Fitting a minibinder to an Aha1-like domain

How does a small protein grip a surface that is both greasy and polar? This site on the Activator of Hsp90 ATPase homologue 1/2-like C-terminal domain-containing protein from Anaerolineae mixes aromatic rings, acidic groups and a helix bearing small residues. A binder has to cover nonpolar surface without leaving polar groups stripped of water and short of partners.

The target sequence: MEKIAVERSIWINASLEQAWGAVTEPEQLNRWYATDYHWDIPRLKTGRNVRFYNKHDDSDAQVARIEVVDPLREFTLRWKPHPQYPVVSLVTSFLLEAESAGTRVTIRESGYEAVADDERQQWLDATGGGYTMSMENLKAHLEEKPLPY

The starting minibinder, 81 residues long: MKVLKLPYRFLKFLNLDYILLLLKNLGIKVGESVIILAADVRITITVIDSTDDTVEINVVVRKGDREEEKKYKIRKKKEKQ

The predicted pose of the binder on its target:
Amino acid sequence: MEKIAVERSIWINASLEQAWGAVTEPEQLNRWYATDYHWDIPRLKTGRNVRFYNKHDDSDAQVARIEVVDPLREFTLRWKPHPQYPVVSLVTSFLLEAESAGTRVTIRESGYEAVADDERQQWLDATGGGYTMSMENLKAHLEEKPLPY
Amino acid sequence: MKVLKLPYRFLKFLNLDYILLLLKNLGIKVGESVIILAADVRITITVIDSTDDTVEINVVVRKGDREEEKKYKIRKKKEKQ
Repeated sequence: MEKIAVERSIWINASLEQAWGAVTEPEQLNRWYATDYHWDIPRLKTGRNVRFYNKHDDSDAQVARIEVVDPLREFTLRWKPHPQYPVVSLVTSFLLEAESAGTRVTIRESGYEAVADDERQQWLDATGGGYTMSMENLKAHLEEKPLPY
Repeated sequence: MKVLKLPYRFLKFLNLDYILLLLKNLGIKVGESVIILAADVRITITVIDSTDDTVEINVVVRKGDREEEKKYKIRKKKEKQ
């Protein structure tokens, strides 16, 4: 079965250490990820859980297990499937690479091969658009500029 | 009226600024609605009014038997040249 993923990247005028903090520390994540959903990462360690929850409704939460913590290079999460899509287990990776005087941050999300054929392209397009928007916020956060979204 | 069947994780991207971008990209006019279906959640967004400076929208979120309705008046951000 072919693996299908969505991938978006952006160059940011910030160090690897600064970018790593922005994508692994809940306090930072919750500043630039400007939605009603908040990150809860009690311990940044492989095998530990992460919660992504609606700050207005604690019962509306998504849970992920940390699969990779490779400092300054990769933070990878596997999301627990939604009950209505029990075979769809999505994996999100934040990948960091030094580039020129800054950092290239890539978000890759895989597991879309398990999405029904007639829904898959919509899921890929919508998710890609969402990550493009979120990454513009990440760039603005790290470059100490107002969030565009 | 347009209906979008989107991934359940799409809801994690939504805020008012992204909603405005979505409405613009879909060409939703005053009096028109977009319906977002994501798993067990239905969100209906209706453009009530739009001026040079602001957009007024009505947002109805339905999940199961629960329904919440909220109106927002959102200041448009200037586009870069």

Every structure and binding effect here is computed, and none is measured. Each trial mutates the best design so far, called the parent, and is compared with it. Mutations are always in the binder.

Trial 1. What happens when F10M replaces a ring in the first helix with a flexible chain?

Prediction: The variant is a poorer predicted binder. Methionine keeps the contact with target A126 and adds target T127, but binder F13 loses T127 and binder K12 no longer rests against target Y131. The new contact may come at its neighbours' expense.

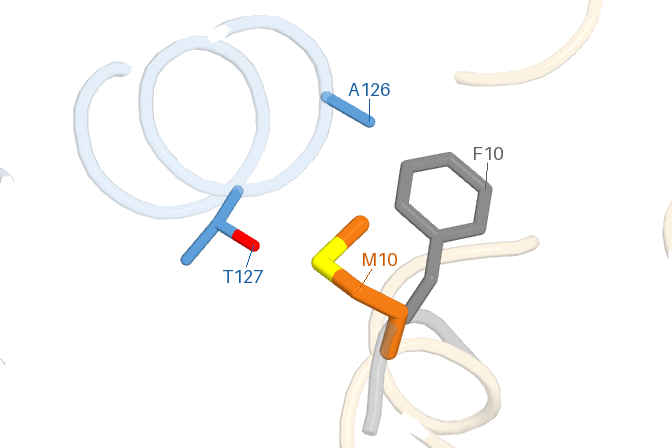
F10M beside target A126 and T127, with the old side chain gray, the new one orange and target residues blue. In every panel, a dashed line is a polar contact in that particular model; a bond that most other predictions lack is treated as absent in the text.

Trial 2. Does it matter if D40N removes a negative charge from a loop?

Prediction: The mutation is predicted to be tolerated, with no clear change, and the parent stays. Both residues hydrogen-bond to target Q84 through their backbone, which may explain the indifference to charge.

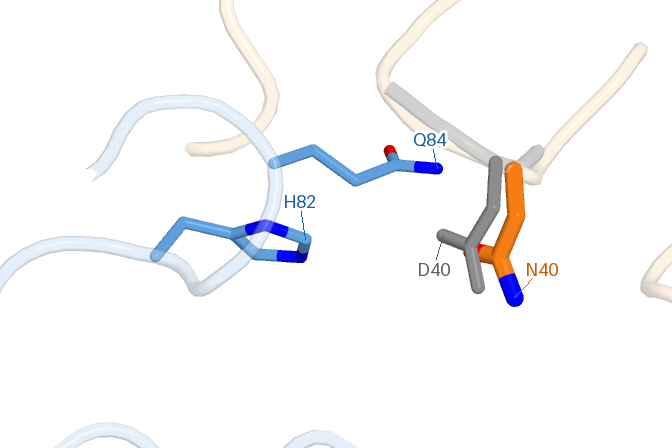
D40N with target H82 and Q84.

Trial 3. What about K12Q, which trades a charged amine in the first helix for a neutral amide?

Prediction: This is a predicted gain, and K12Q is carried forward. Glutamine gives up lysine's contacts with target Y131 but stays against target Y33 and F52. Its side chain now makes the hydrogen bond to Y33, its backbone bonds to target T35, and binder L11 meets target Y37. An amide is plausibly easier than a charge to settle among these rings.

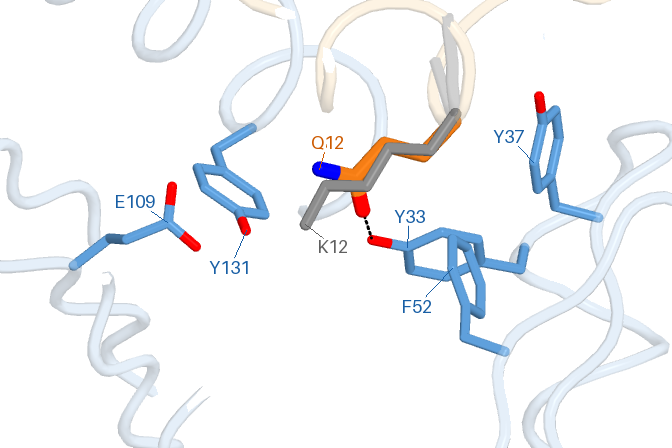
K12Q among target Y33, Y37, F52 and Y131.

Trial 4. How does a nonpolar side chain fare there, with Q12M?

Prediction: By the model, it is less likely to bind. Methionine retains only target F52, losing the hydrogen bonds to target Y33 and T35. Binder L11 and A39 also lose contacts. Removing the charge seems to be only part of glutamine's advantage.

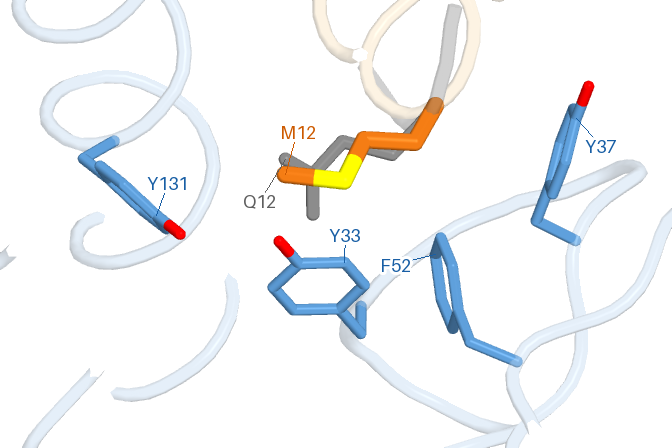
Q12M among target Y33, Y37, F52 and Y131.

Trial 5. What follows from P7I+R66S, in the loop before the first helix and in the fifth strand?

Prediction: A large predicted loss follows, and the binder cannot be placed with confidence. In the parent, P7 lies against target W123 and R66 forms a salt bridge with target D57. Without a reliable structure, this trial cannot say what replaces those contacts or which mutation is responsible.

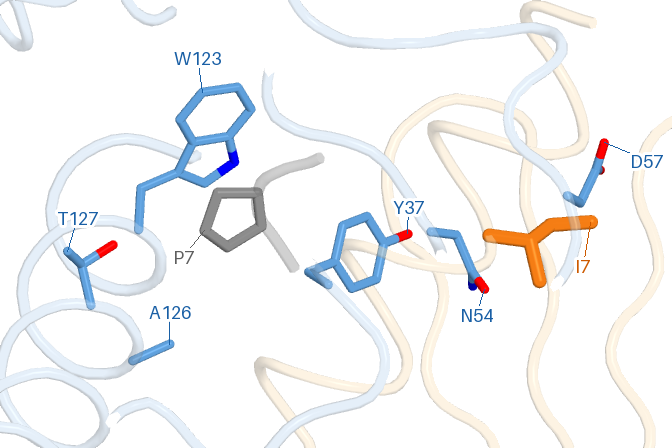
P7I laid onto the parent's pose, with target residues including W123, A126 and T127.

Trial 6. And L14F+R66L, which enlarges a loop residue and makes position 66 nonpolar?

Prediction: The pair is predicted to be damaging. Phenylalanine only grazes target T35, as leucine does, while L66 loses the salt bridge to target D57 and finds no lasting partner. The missing charge pair is a plausible cause, though it is not isolated.

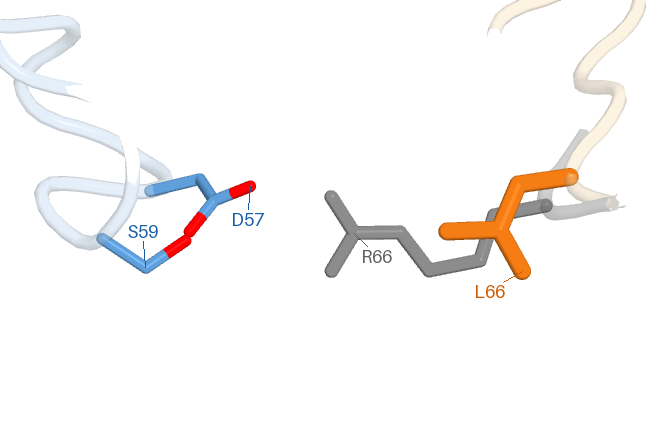
R66L with target D57 and S59.

Trial 7. What does a ring do in the first strand, through L4F?

Prediction: It makes a poorer predicted binder. Phenylalanine settles against target Q122, which leucine only brushes, but binder Y8 loses its contact with target W123. Extra bulk here may shift how the nearby helix sits.

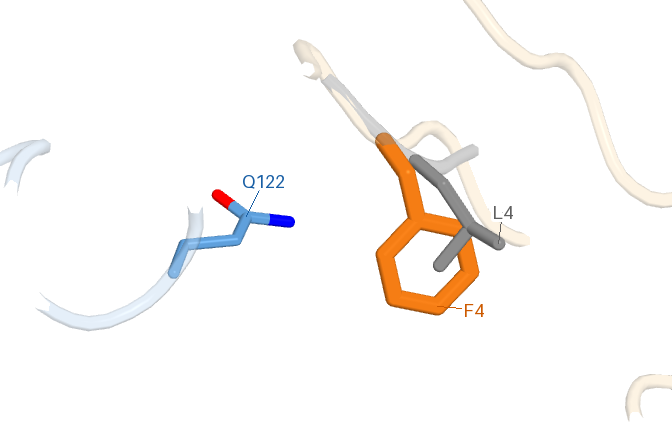
L4F beside target Q122.

Trial 8. Suppose R9P puts proline near the start of the first helix: what then?

Prediction: The result is a predicted loss. Arginine lies along target W79, hydrogen-bonds to target Q62 and forms a salt bridge with target E109. Proline exchanges all this for contact with target W123, and binder L6 and L11 lose contacts too. New interactions at binder P7 and R66 apparently cannot replace arginine's reach and charge.

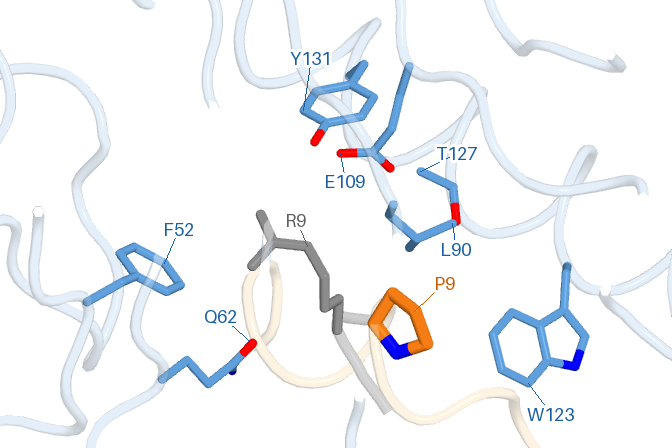
R9P with target residues including Q62, E109 and W123.

Trial 9. How much difference does one hydroxyl make, added to the first helix by F13Y?

Prediction: The variant is less likely to bind, by the model. Phenylalanine covers target T127, G130, Y131 and M133, where glycine leaves room for a ring. Tyrosine keeps only T127 and G130, and binder Q12 loses its close fit with target Y33. The hydroxyl may be too bulky or polar for this spot.

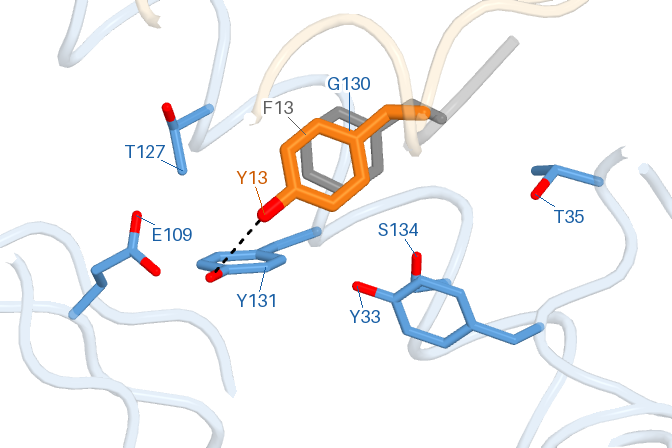
F13Y with target residues including Y33, T127, G130 and Y131.

Trial 10. What if Q12N keeps the amide but shortens it by one carbon?

Prediction: Shortening is predicted to be damaging. Asparagine still touches target F52, but hydrogen-bonds to target Q62 in place of Y33 and T35. Binder R9 loses its own bond to Q62, and binder L11 leaves target Y37. Length appears to decide which partner the amide finds.

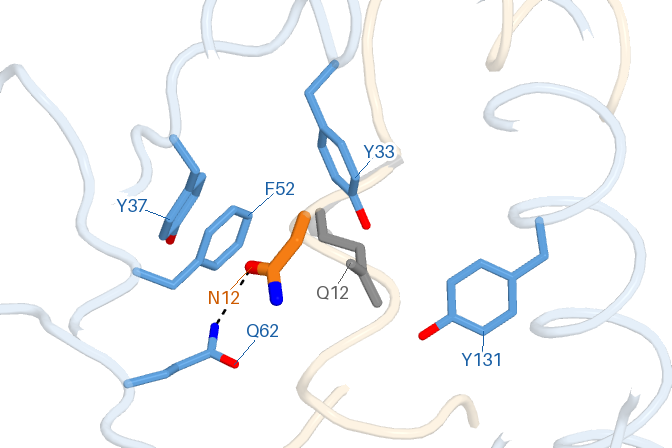
Q12N with target residues including Y33, F52 and Q62.

Trial 11. How does the first helix take the beta-branched residues of R9I+L11V?

Prediction: This is a far poorer predicted binder. Valine preserves leucine's contact with target Y37. Isoleucine touches target Q62 and L90, but lacks arginine's hydrogen bond, its salt bridge and its contact with target W79. Given R9P, suspicion falls on position 9, although both substitutions could also destabilize a helix.

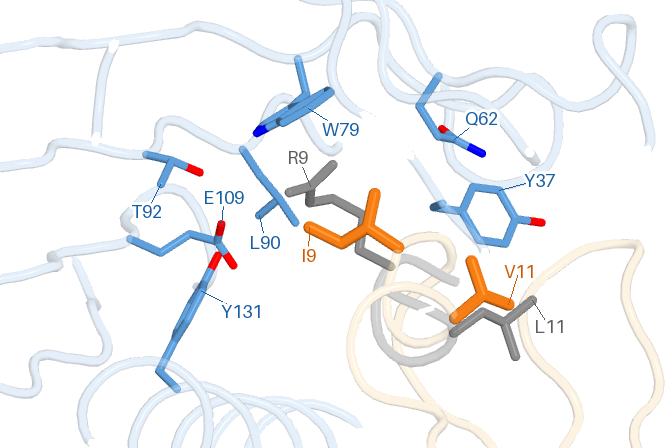
R9I+L11V with target residues including Y37, Q62, W79, L90 and E109.

Trial 12. What comes of N25K, a new positive charge in the second helix?

Prediction: It is predicted to be advantageous, and joins K12Q in the parent. Neither residue makes a persistent target contact, so the gain has no direct explanation. Elsewhere, binder L4 meets target Q122, the backbone of binder K5 bonds to target W123, and binder Y8 exchanges W123 for target Q62.

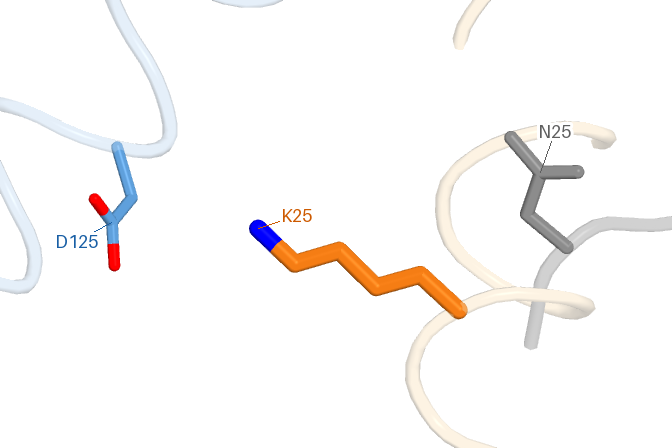
N25K with target D125.

Trial 13. What about L16P+A39V, changing the second helix and a loop?

Prediction: Together they bring a predicted loss. Valine extends alanine's contact with target H82 to target Q84 and Y85, while binder L4 loses target Q122. Position 16 has no stable target contact either way. Proline may disturb its helix, but valine's effect cannot be separated out.

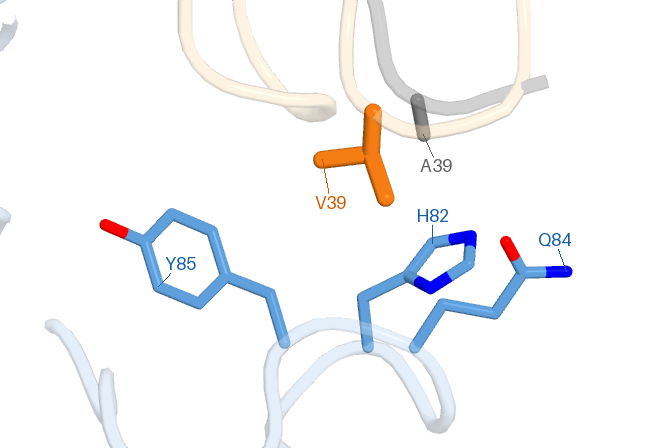
A39V beside target H82, Q84 and Y85.

Trial 14. What happens when F13T makes position 13 small and polar?

Prediction: Binding becomes far less likely, by the model. Threonine abandons target T127, G130 and Y131 and merely skims target T35. Other contacts rearrange, with binder L4 and K5 losing their hold on target Q122 and W123. Taken with F13Y, this suggests a need for a large, nonpolar side chain.

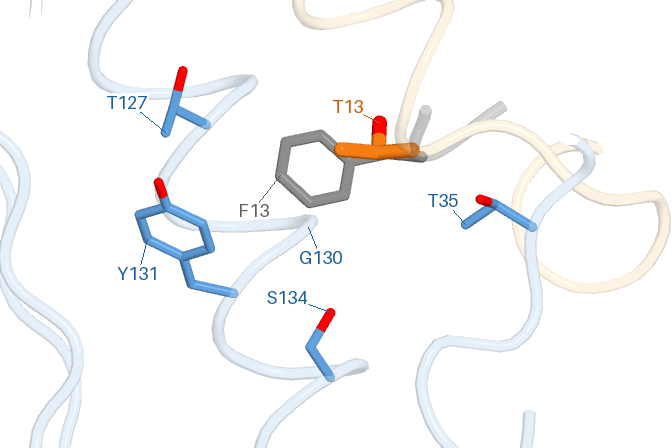
F13T with target residues including T35, T127, G130 and Y131.

Trial 15. How do the neutral polar replacements of F10S+R66Q fare?

Prediction: They are predicted to be severely damaging. Serine hardly reaches target A126, where phenylalanine rests, and binder L4 and Y18 lose contacts with target Q122 and G129. Glutamine loses target D57, but R66 only brushes it in this parent, so the missing ring is the likelier cause.

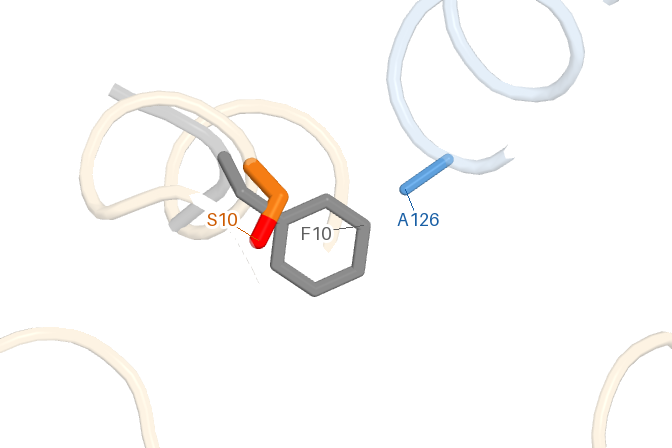
F10S beside target A126.

Trial 16. What if Y8R+F10Y adds a charge and a hydroxyl to the first helix?

Prediction: The variant is a better predicted binder and becomes the parent. R8 keeps target H82 but drops tyrosine's contacts with target D60 and Q62, while Y10 keeps a ring on target A126. Binder F13 gains target M133 as binder L21 loses it, binder N15 meets target T35, and binder R9 loses a bond to target Y131. Binder Y18 moves its hydrogen bond from the backbone of target A126 to that of G129. The benefit may lie in this resettling, and neither mutation can claim it alone.

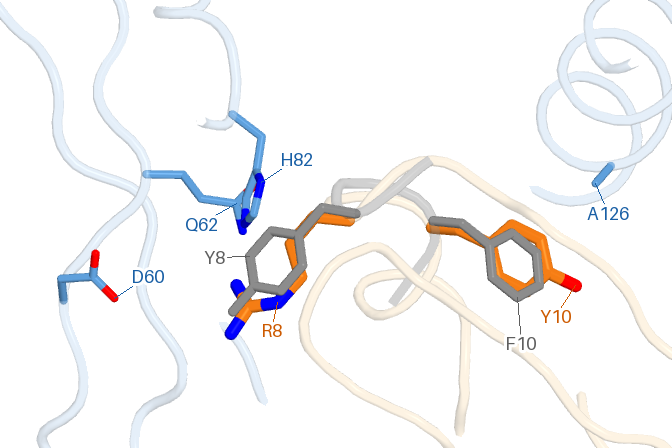
Y8R+F10Y with target D60, Q62, H82 and A126.

Trial 17. What does P7M do, placing a flexible residue just before the first helix?

Prediction: It causes a large predicted loss. Proline's contact with target W123 disappears, methionine finds no consistent partner, and the binder docks differently. Proline may be shaping the loop as well as touching the tryptophan.

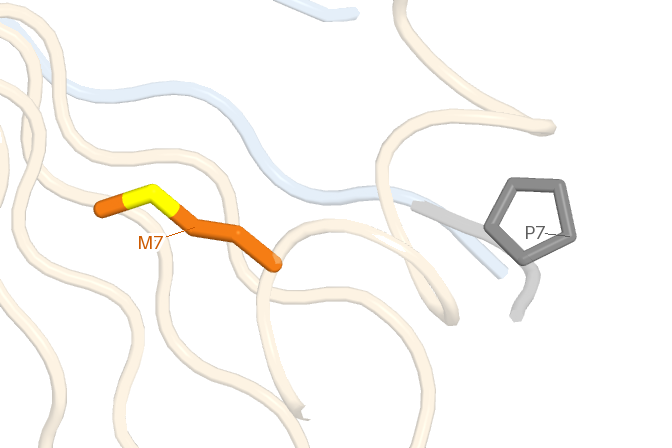
P7M with the parent laid onto the variant's pose and no target residue near enough to draw.

Trial 18. And P7V, with a side chain closer to proline's size?

Prediction: This too is a far poorer predicted binder, with no trustworthy placement from which to read contacts. Similar size seems insufficient to replace proline against target W123, which points to its ring and constrained backbone.

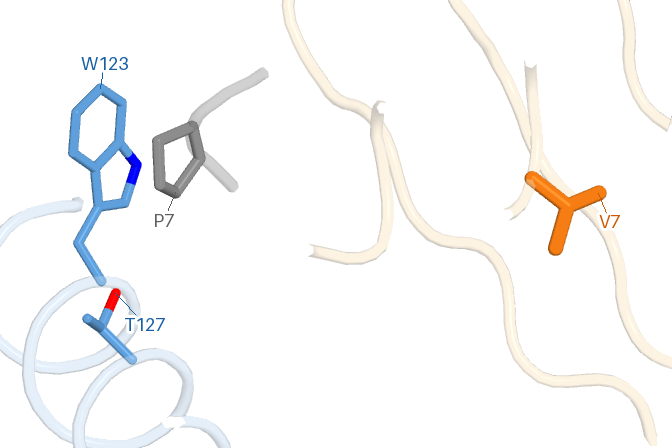
P7V laid onto the parent's pose, with target W123 and T127.

The best design comes from trial 16 and carries Y8R+F10Y+K12Q+N25K. It is a far better predicted binder than the start, and its interface is modelled with confidence.

Its sequence: MKVLKLPRRYLQFLNLDYILLLLKKLGIKVGESVIILAADVRITITVIDSTDDTVEINVVVRKGDREEEKKYKIRKKKEKQ

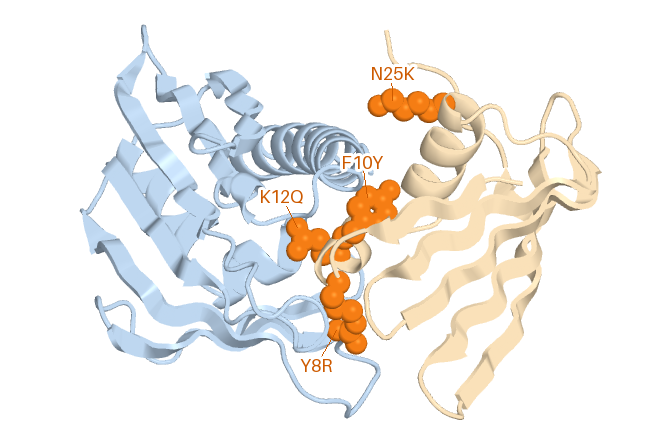
The final complex, with the target pale blue, the binder pale orange and the side chains of Y8R+F10Y+K12Q+N25K as orange spheres.

So what does this target want? The predictions favor an interface centred on the binder's first helix and the loop entering it. They favor proline at 7 against target W123, arginine at 9 reaching target W79 and E109, and probably an aromatic ring at 10 over target A126. At 12 they prefer glutamine, neutral and long enough to hydrogen-bond to target Y33, and at 13 phenylalanine lying across target T127, G130, Y131 and M133.

Around that core, the first strand meets target Q122 and W123, the second helix meets target M133 and Y149, and binder A39 and D40 meet target H82. Lysine at 25 is favored without a direct contact, and arginine at 8 is supported only alongside Y10. The predictions argue against replacing binder P7 or R9, removing the ring at 10, making 12 shorter, nonpolar or positively charged, and adding polarity at 13. They also caution against adding a contact at one position when a neighbour loses its own.